# Nanobody swaps against an ACT domain-containing protein

A leucine on a helix near the C-terminus of the target, an ACT domain-containing protein, sat at the center of this site, with small alanines and charged side chains around it. All binding outcomes here were predicted from computed models of the nanobody and target together, and nothing was measured.

Target sequence: MQLKLLNEEFAVCKLARAEQVPWEAQFVFVGKTDEELSLVCPVESVPMECLQQERGWRCFRVEGPLNFTLVGILSKITGVLAERQIPVFAVSTFDTDYLLVRTDHLCQARKALELAGYTFV

Starting nanobody: EVQLVESGGGLVQPGGSLTLSCAASGFTFSNFDFAWYRQAPGKKRELVAGIYDDGGTFYMDSVKGRFTISRDNAKNSVYLQMNSLRAEDTAVYYCAALGPDYDDEFYWGQGTLVTVSS

Predicted structure:
């Protein structure tokens, strides 16, 4: 299975209002629930008036064709990282999964995944 | 120059045991992670087991409980203890090394043949 490291550094943010979402950015992940409005985007796109933000994330994208019938893809990747005590935050889209790790764990995360049989493109 | 030399392969009966060794040179051994891969005839190379620089290990389901990977930093060597061998374990076994830097790639040994046969 192939993973790609995205070039951008990401932030995870909590927003007050939908108007704050930076839709012009290349990567925008929005989660709206009955309790919060969450945003994941590149650090340079973070709105000035976030309620909270956590910077210092890098992102691996799962490459190649995924569909909803595939079993255990996230479980296996996050299991490898959990065994190495690497915190991970995941975002699933229609086509694939995105995995965020702290920048200071990036090398350790890549090495753990490569040793476990994942390749990086 | 990085070198990985596998040894210990051979012919063994089903239910038998074999120990593979991988002697490593040309780098700071203690900083590297290691894995054993195997390739059966007509099949793709597959991961068997791995060991991190801190000694943590993992195993594929097909070998869990039967195989044990270990490392000896003083001898610059990695081992694979294979117990309760089965015919489906027949393969060329490769030692693989992965360095500590972000962009490091695998180094591969030449392989050692394990044949499990009556």
């Amino acid at each position: 299975m192939q993973l790609k490291l995205l070039n951008e550094e990401f932030a995870v943010c909590k927003l007050a209002r939908a108007e704050q979402v930076p839709w012009e950015a290349q990567f925008v992940f929005v989660g709206k629930t009955d309790e919060e409005l969450s945003l994941v985007c590149p650090v340079e796109s973070v709105p000035m008036e976030c309620l909270q933000q956590e910077r210092g994330w890098r992102c691996f994208r799962v490459e190649g064709p995924l569909n909803f019938t595939l079993v255990g893809i996230l479980s296996k990747i996050t299991g490898v990282l959990a065994e190495r005590q690497i915190p991970v935050f995941a975002v699933s889209t229609f086509d694939t999964d995105y995995l965020l790790v702290r920048t200071d764990h990036l090398c350790q995360a890549r090495k753990a995944l490569e040793l476990a049989g994942y390749t990086f493109v | 120059e990085v070198q990985l030399v596998e040894s210990g392969g051979g012919l063994v009966q089903p239910g038998g045991s074999l120990t593979l060794s991988c002697a490593a040179s040309g780098f700071t051994f203690s900083n590297f992670d290691f894995a054993w891969y195997r390739q059966a005839p007509g099949k793709k190379r597959e991961l068997v087991a791995g060991i991190y620089d801190d000694g943590g290990t993992f195993y594929m389901d097909s070998v869990k409980g039967r195989f044990t990977i270990s490392r000896d930093n003083a001898k610059n060597s990695v081992y694979l203890q294979m117990n309760s061998l089965r015919a489906e374990d027949t393969a060329v076994y490769y030692c693989a090394a992965l360095g500590p830097d972000y962009d490091d790639e695998f180094y591969w040994g030449q392989g050692t043949l394990v044949t499990v046969s009556s």

Each mutant was compared with its parent, the best design up to that point. All swaps were in the nanobody.

## Tyr52Gln

Tyr52 in CDR2 rested against the target's Arg84, Ala112 and Leu115. With glutamine there, the mutant was predicted to bind far worse. No reliable pose emerged, but a flexible amide probably could not cover this patch as a ring did.

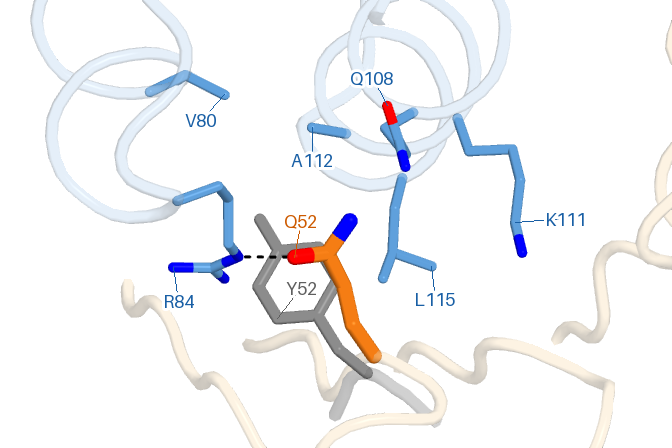
Tyr52Gln, with the old side chain in gray, the new one in orange and target residues, including Arg84, Ala112 and Leu115, in blue. Throughout, dashed lines are the polar contacts of just the one model drawn; the text counts only contacts that most of the models share.

## Tyr52Asp

The same tyrosine, lying against target Arg84, was swapped for aspartate. This mutant scored far below the parent and could not be placed with confidence. Any attraction to the arginine apparently failed to make up for losing the ring and putting a charge beside the target's nonpolar Ala112 and Leu115.

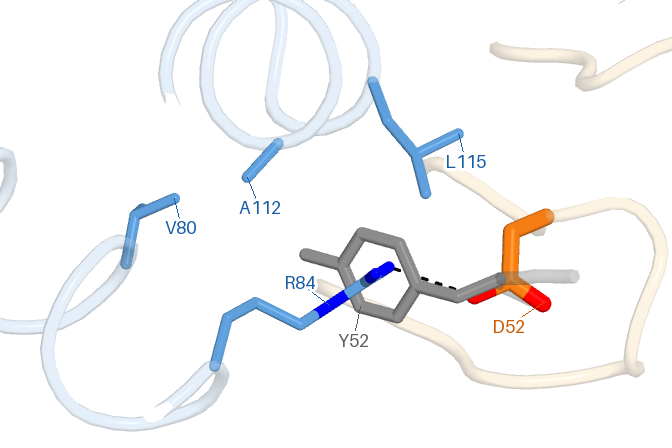
Tyr52Asp beside target Val80, Arg84, Ala112 and Leu115.

## Tyr52Phe

Phenylalanine kept the ring that touched target Arg84, Ala112 and Leu115, removing only the hydroxyl. The swap was expected to reduce affinity. The pose was uncertain, though the result suggested that the hydroxyl contributed something, even without a modeled hydrogen bond to the target in the parent.

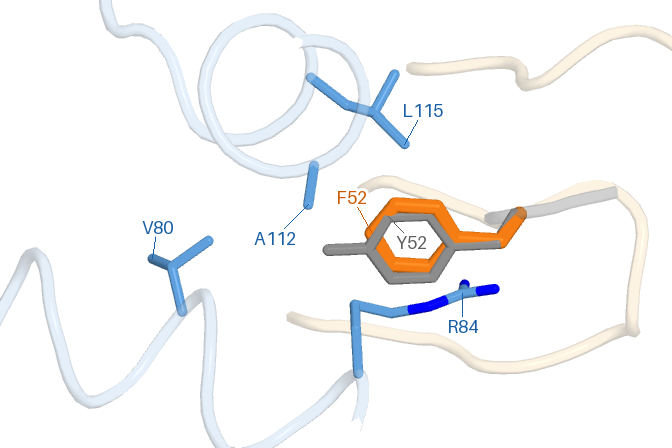
Tyr52Phe with target Val80, Arg84, Ala112 and Leu115.

## Tyr52Val

Valine put a short, branched side chain where Tyr52 had met the target's Arg84, Ala112 and Leu115. It made a much poorer predicted binder, with no dependable pose. Hydrophobic character alone seemed insufficient, perhaps because valine could not span the patch.

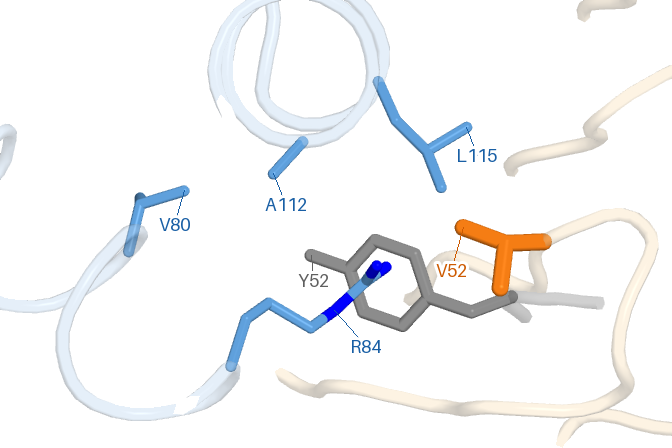
Tyr52Val near target Val80, Arg84, Ala112 and Leu115.

## Asp54Glu

Asp54 in CDR2 formed a salt bridge with target Arg84, and glutamate lengthened it by one methylene. The mutant was predicted to bind worse. Its contacts were unresolved, but since the charge was unchanged, the bridge may have depended on aspartate's shorter reach and lower flexibility.

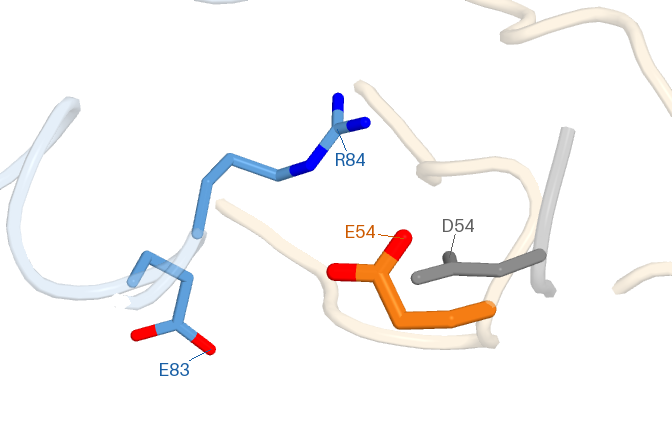
Asp54Glu beside target Glu83 and Arg84.

## Asp54Tyr

Tyrosine replaced the same aspartate, the partner of target Arg84. A large loss of affinity was expected, and the modeling settled on no convincing complex. A neutral ring cannot form a salt bridge, and its bulk may have added to the cost.

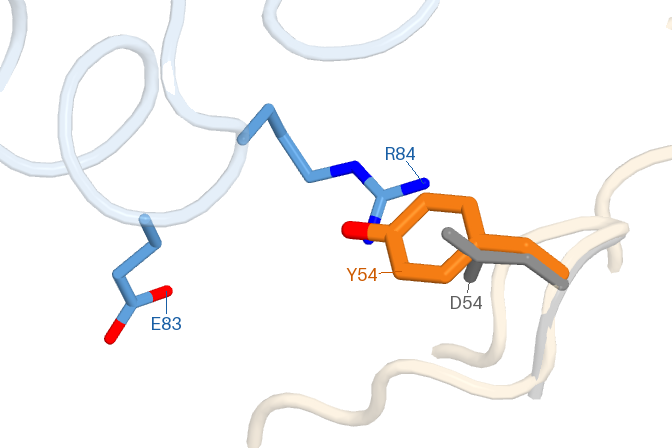
Asp54Tyr laid onto the parent's pose, with target Glu83 and Arg84.

## Leu98Trp

Leu98 in CDR3, which lay against the target's Lys111 and Glu114, became tryptophan. The mutant scored far below the parent and had no trustworthy pose. Lysine and glutamate have nonpolar stems that a leucine can nestle against, and the much larger indole probably did not fit that space.

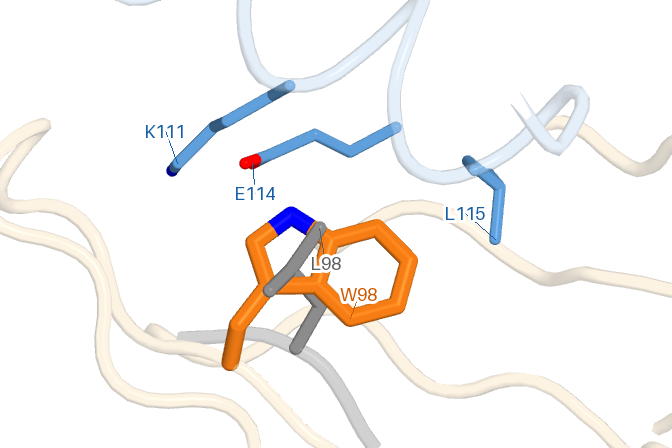
Leu98Trp with target Lys111, Glu114 and Leu115.

## Tyr52Trp

Tryptophan enlarged the ring with which Tyr52 contacted target Arg84, Ala112 and Leu115. This mutant was predicted to bind much worse. Its placement was unreliable, but the position appeared to need tyrosine's particular shape and polar tip more than aromatic area.

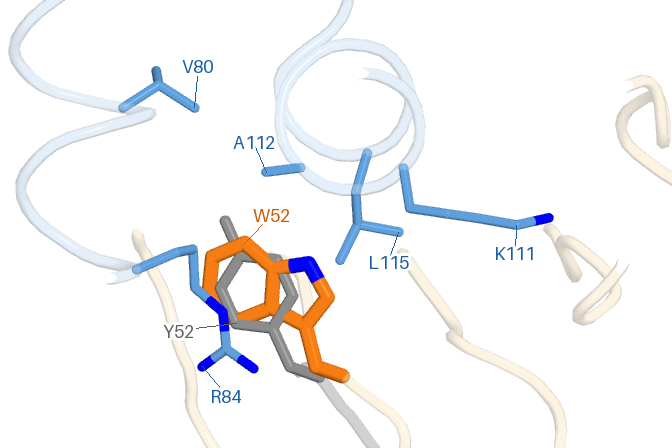
Tyr52Trp among target residues including Arg84, Ala112 and Leu115.

## Thr57Arg

Thr57 in CDR2, which had no consistent contact with the target, was swapped for arginine. The mutant was predicted to bind better and became the parent. Arg57 found no lasting partner on the target either, and nanobody Tyr102 lost its contact with target Leu5. The contacts did not explain the gain.

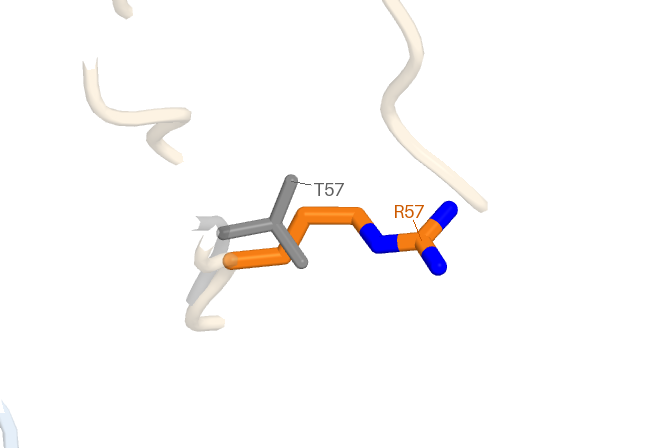
Thr57Arg, with no target residue close enough to draw.

## Asp103Gly

In the new parent, Asp103 in CDR3 formed a salt bridge with target Arg110. Swapping it for glycine was expected to reduce affinity sharply. No clear binding mode remained, possibly because glycine both removed the charge pair and loosened a loop whose backbone hydrogen bonded to the target.

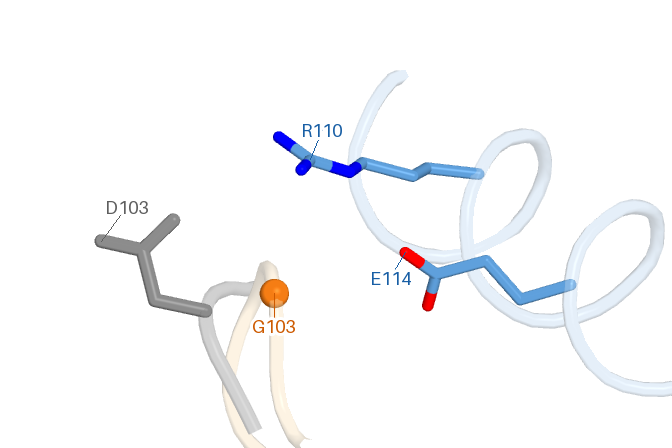
Asp103Gly beside target Arg110 and Glu114.

## Pro100Leu

Leucine replaced Pro100, a CDR3 residue that only grazed the target's Cys107 and Lys111. The result was a far poorer predicted binder with an uncertain pose. Given so little direct contact, proline's value may have lain in restricting the backbone and holding the loop in shape.

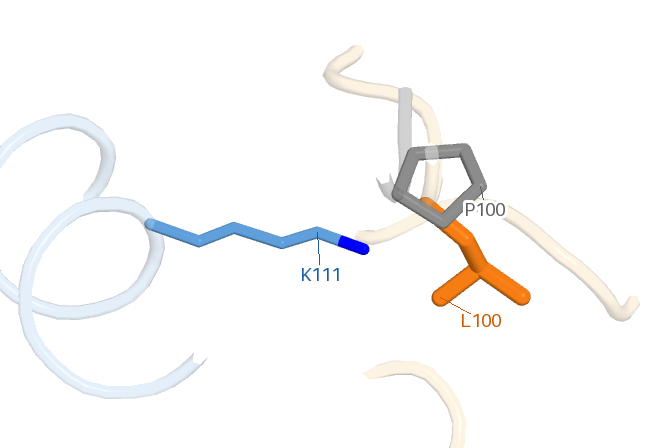
Pro100Leu near target Lys111.

## Tyr59His

Tyr59 in CDR2 made no persistent contact with the target and was changed to histidine. This mutant scored above the parent, so His59 was carried forward with Arg57. The histidine did not steadily engage the target either, leaving the improvement without an explanation at the interface.

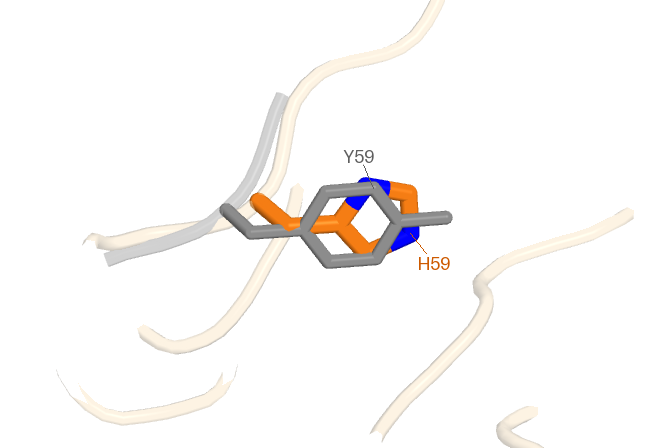
Tyr59His, with no target residue near enough to show.

## Tyr52Phe on the Thr57Arg + Tyr59His parent

Tyr52 still lay against target Arg84, Ala112 and Leu115 when phenylalanine was tried in this background. The mutant was predicted to bind far worse.

Phe52 kept those contacts and added target Glu83. Nanobody Asp53 gained a salt bridge to target Arg84, and nanobody Ala35 and Leu98 reached target Leu115. However, nanobody Tyr102 lost its packing against target Leu106 and its backbone hydrogen bond to target Arg110. Removing the hydroxyl may have shifted the whole nanobody at the expense of CDR3, so the new contacts were no sign of a better fit.

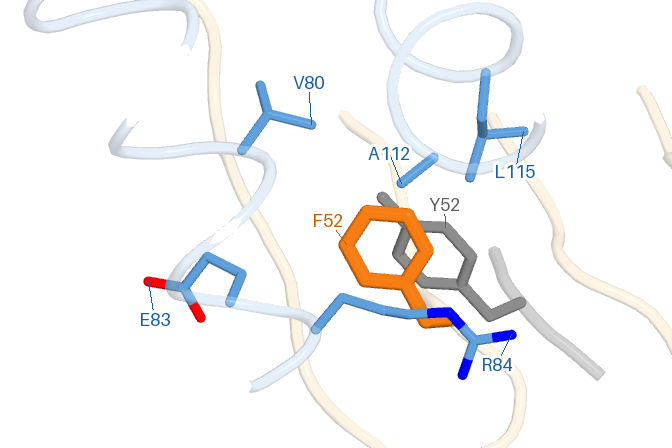
Tyr52Phe with target Val80, Glu83, Arg84, Ala112 and Leu115.

## Phe106Leu

Phe106 in CDR3, which covered the target's Glu114 and Leu115, became leucine. The swap was expected to reduce affinity greatly.

Leu106 retained only the Leu115 contact. Nanobody Asp33 gained a salt bridge to target Lys111, while the nanobody's Ala35 touched target Leu115 and its Tyr37 hydrogen bonded to that leucine's backbone. Meanwhile, nanobody Phe58 left target Ala116, nanobody Tyr102 left target Leu106, and nanobody Asp101 lost its backbone hydrogen bond to target Lys111. Such scattered changes suggested that the phenyl ring had helped set how the nanobody sat on the helix.

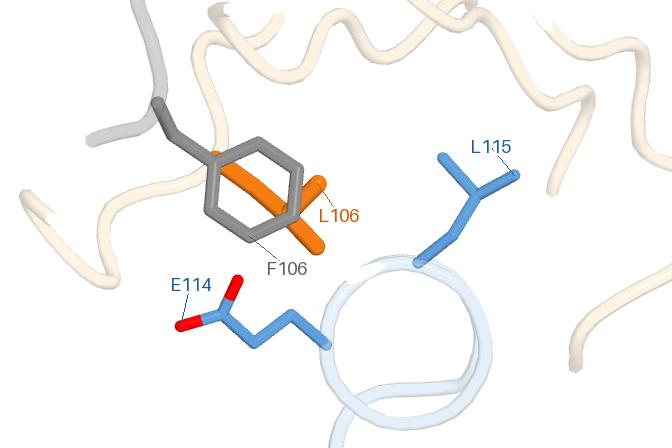
Phe106Leu beside target Glu114 and Leu115.

## Asp33His

Asp33 in CDR1 rested on target Leu115 and was replaced by histidine. The mutant was a better predicted binder and became the parent, keeping Arg57 and His59.

His33 still touched Leu115, and nanobody Tyr52 gained a hydrogen bond to the backbone of target Ala112. A largely neutral ring probably suited the leucine better than a carboxylate, which is costly to shield from water. It may also have helped Tyr52 settle into position.

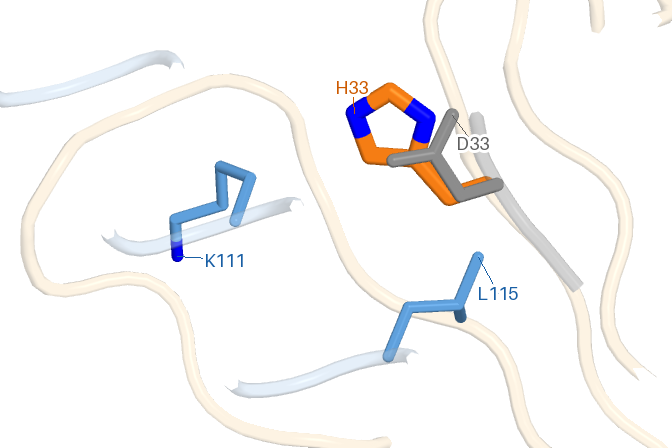
Asp33His with target Lys111 and Leu115.

## Tyr102Phe

Tyr102 in CDR3 lay against the target's Leu106, Cys107 and Arg110, with backbone hydrogen bonds to Arg110 and Lys111 and a side-chain hydrogen bond to Arg110. The phenylalanine mutant scored about level with the parent and was not carried forward.

Phe102 lost the side-chain bond, kept the rest and added a contact with target Leu5. The ring and backbone therefore seemed to do most of the work here, although the extra packing could have offset a small loss.

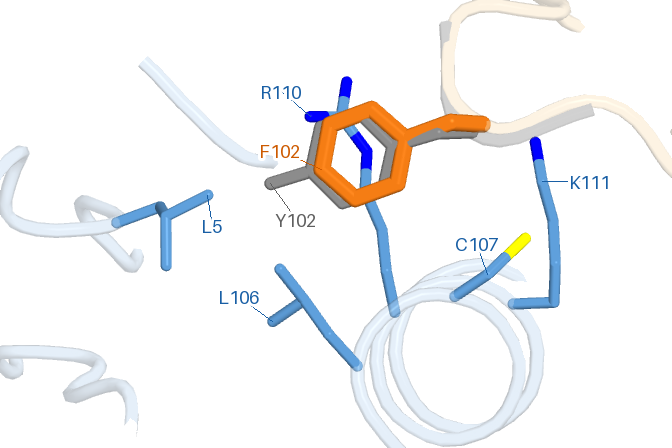
Tyr102Phe among target Leu5, Leu106, Cys107, Arg110 and Lys111.

## Leu98Phe

Leu98, which in this parent touched only target Lys111, was swapped for phenylalanine. The mutant was predicted to bind far worse, and its pose could not be established. As with tryptophan, a rigid aromatic side chain was probably too bulky for the space beside the helix.

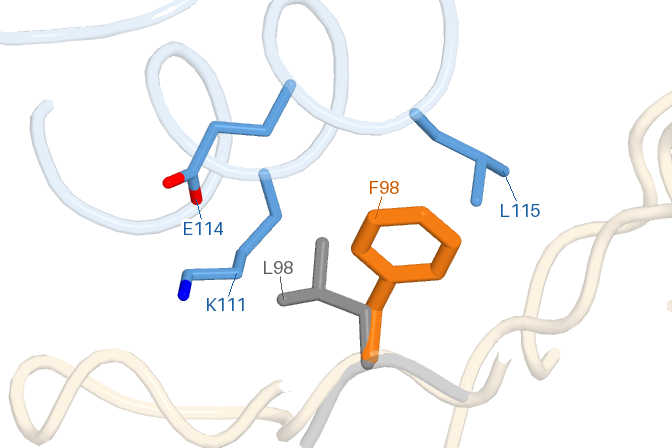
Leu98Phe laid onto the parent's pose, with target Lys111, Glu114 and Leu115.

## Asp33His + Thr57Arg + Tyr59His

The best design carried these three swaps. It was predicted to bind far better than the starting nanobody, and its interface was modeled with confidence.

Final nanobody: EVQLVESGGGLVQPGGSLTLSCAASGFTFSNFHFAWYRQAPGKKRELVAGIYDDGGRFHMDSVKGRFTISRDNAKNSVYLQMNSLRAEDTAVYYCAALGPDYDDEFYWGQGTLVTVSS

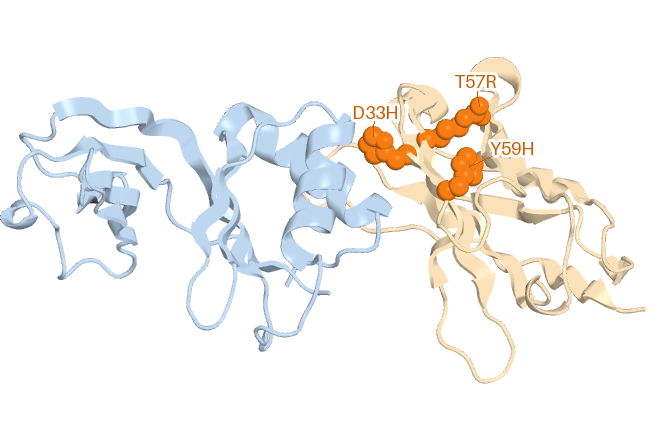
The final complex, with the target in pale blue, the nanobody in pale orange and its His33, Arg57 and His59 side chains as orange spheres.

The predictions favored a binder that surrounded target Leu115 with rings: His33, Tyr52, Phe58 and Phe106. Position 52 needed tyrosine over every alternative tried, histidine beat aspartate at 33, and phenylalanine beat leucine at 106. Nanobody Phe58 and framework Leu47 also covered target Ala116, but neither was varied.

Around that core, the models preferred aspartates at nanobody positions 54 and 103, paired with target Arg84 and Arg110 respectively, along with leucine at 98 and proline at 100. Position 102 accepted either tyrosine or phenylalanine, with CDR3 backbone hydrogen bonds tying the loop to the helix. Arg57 and His59 were favored for reasons the contacts did not reveal.

The swaps to avoid, by these predictions, were those that replaced Tyr52, lengthened or removed the acid at 54, put an aromatic ring at 98, shrank Phe106, or gave up Pro100 or Asp103 in CDR3.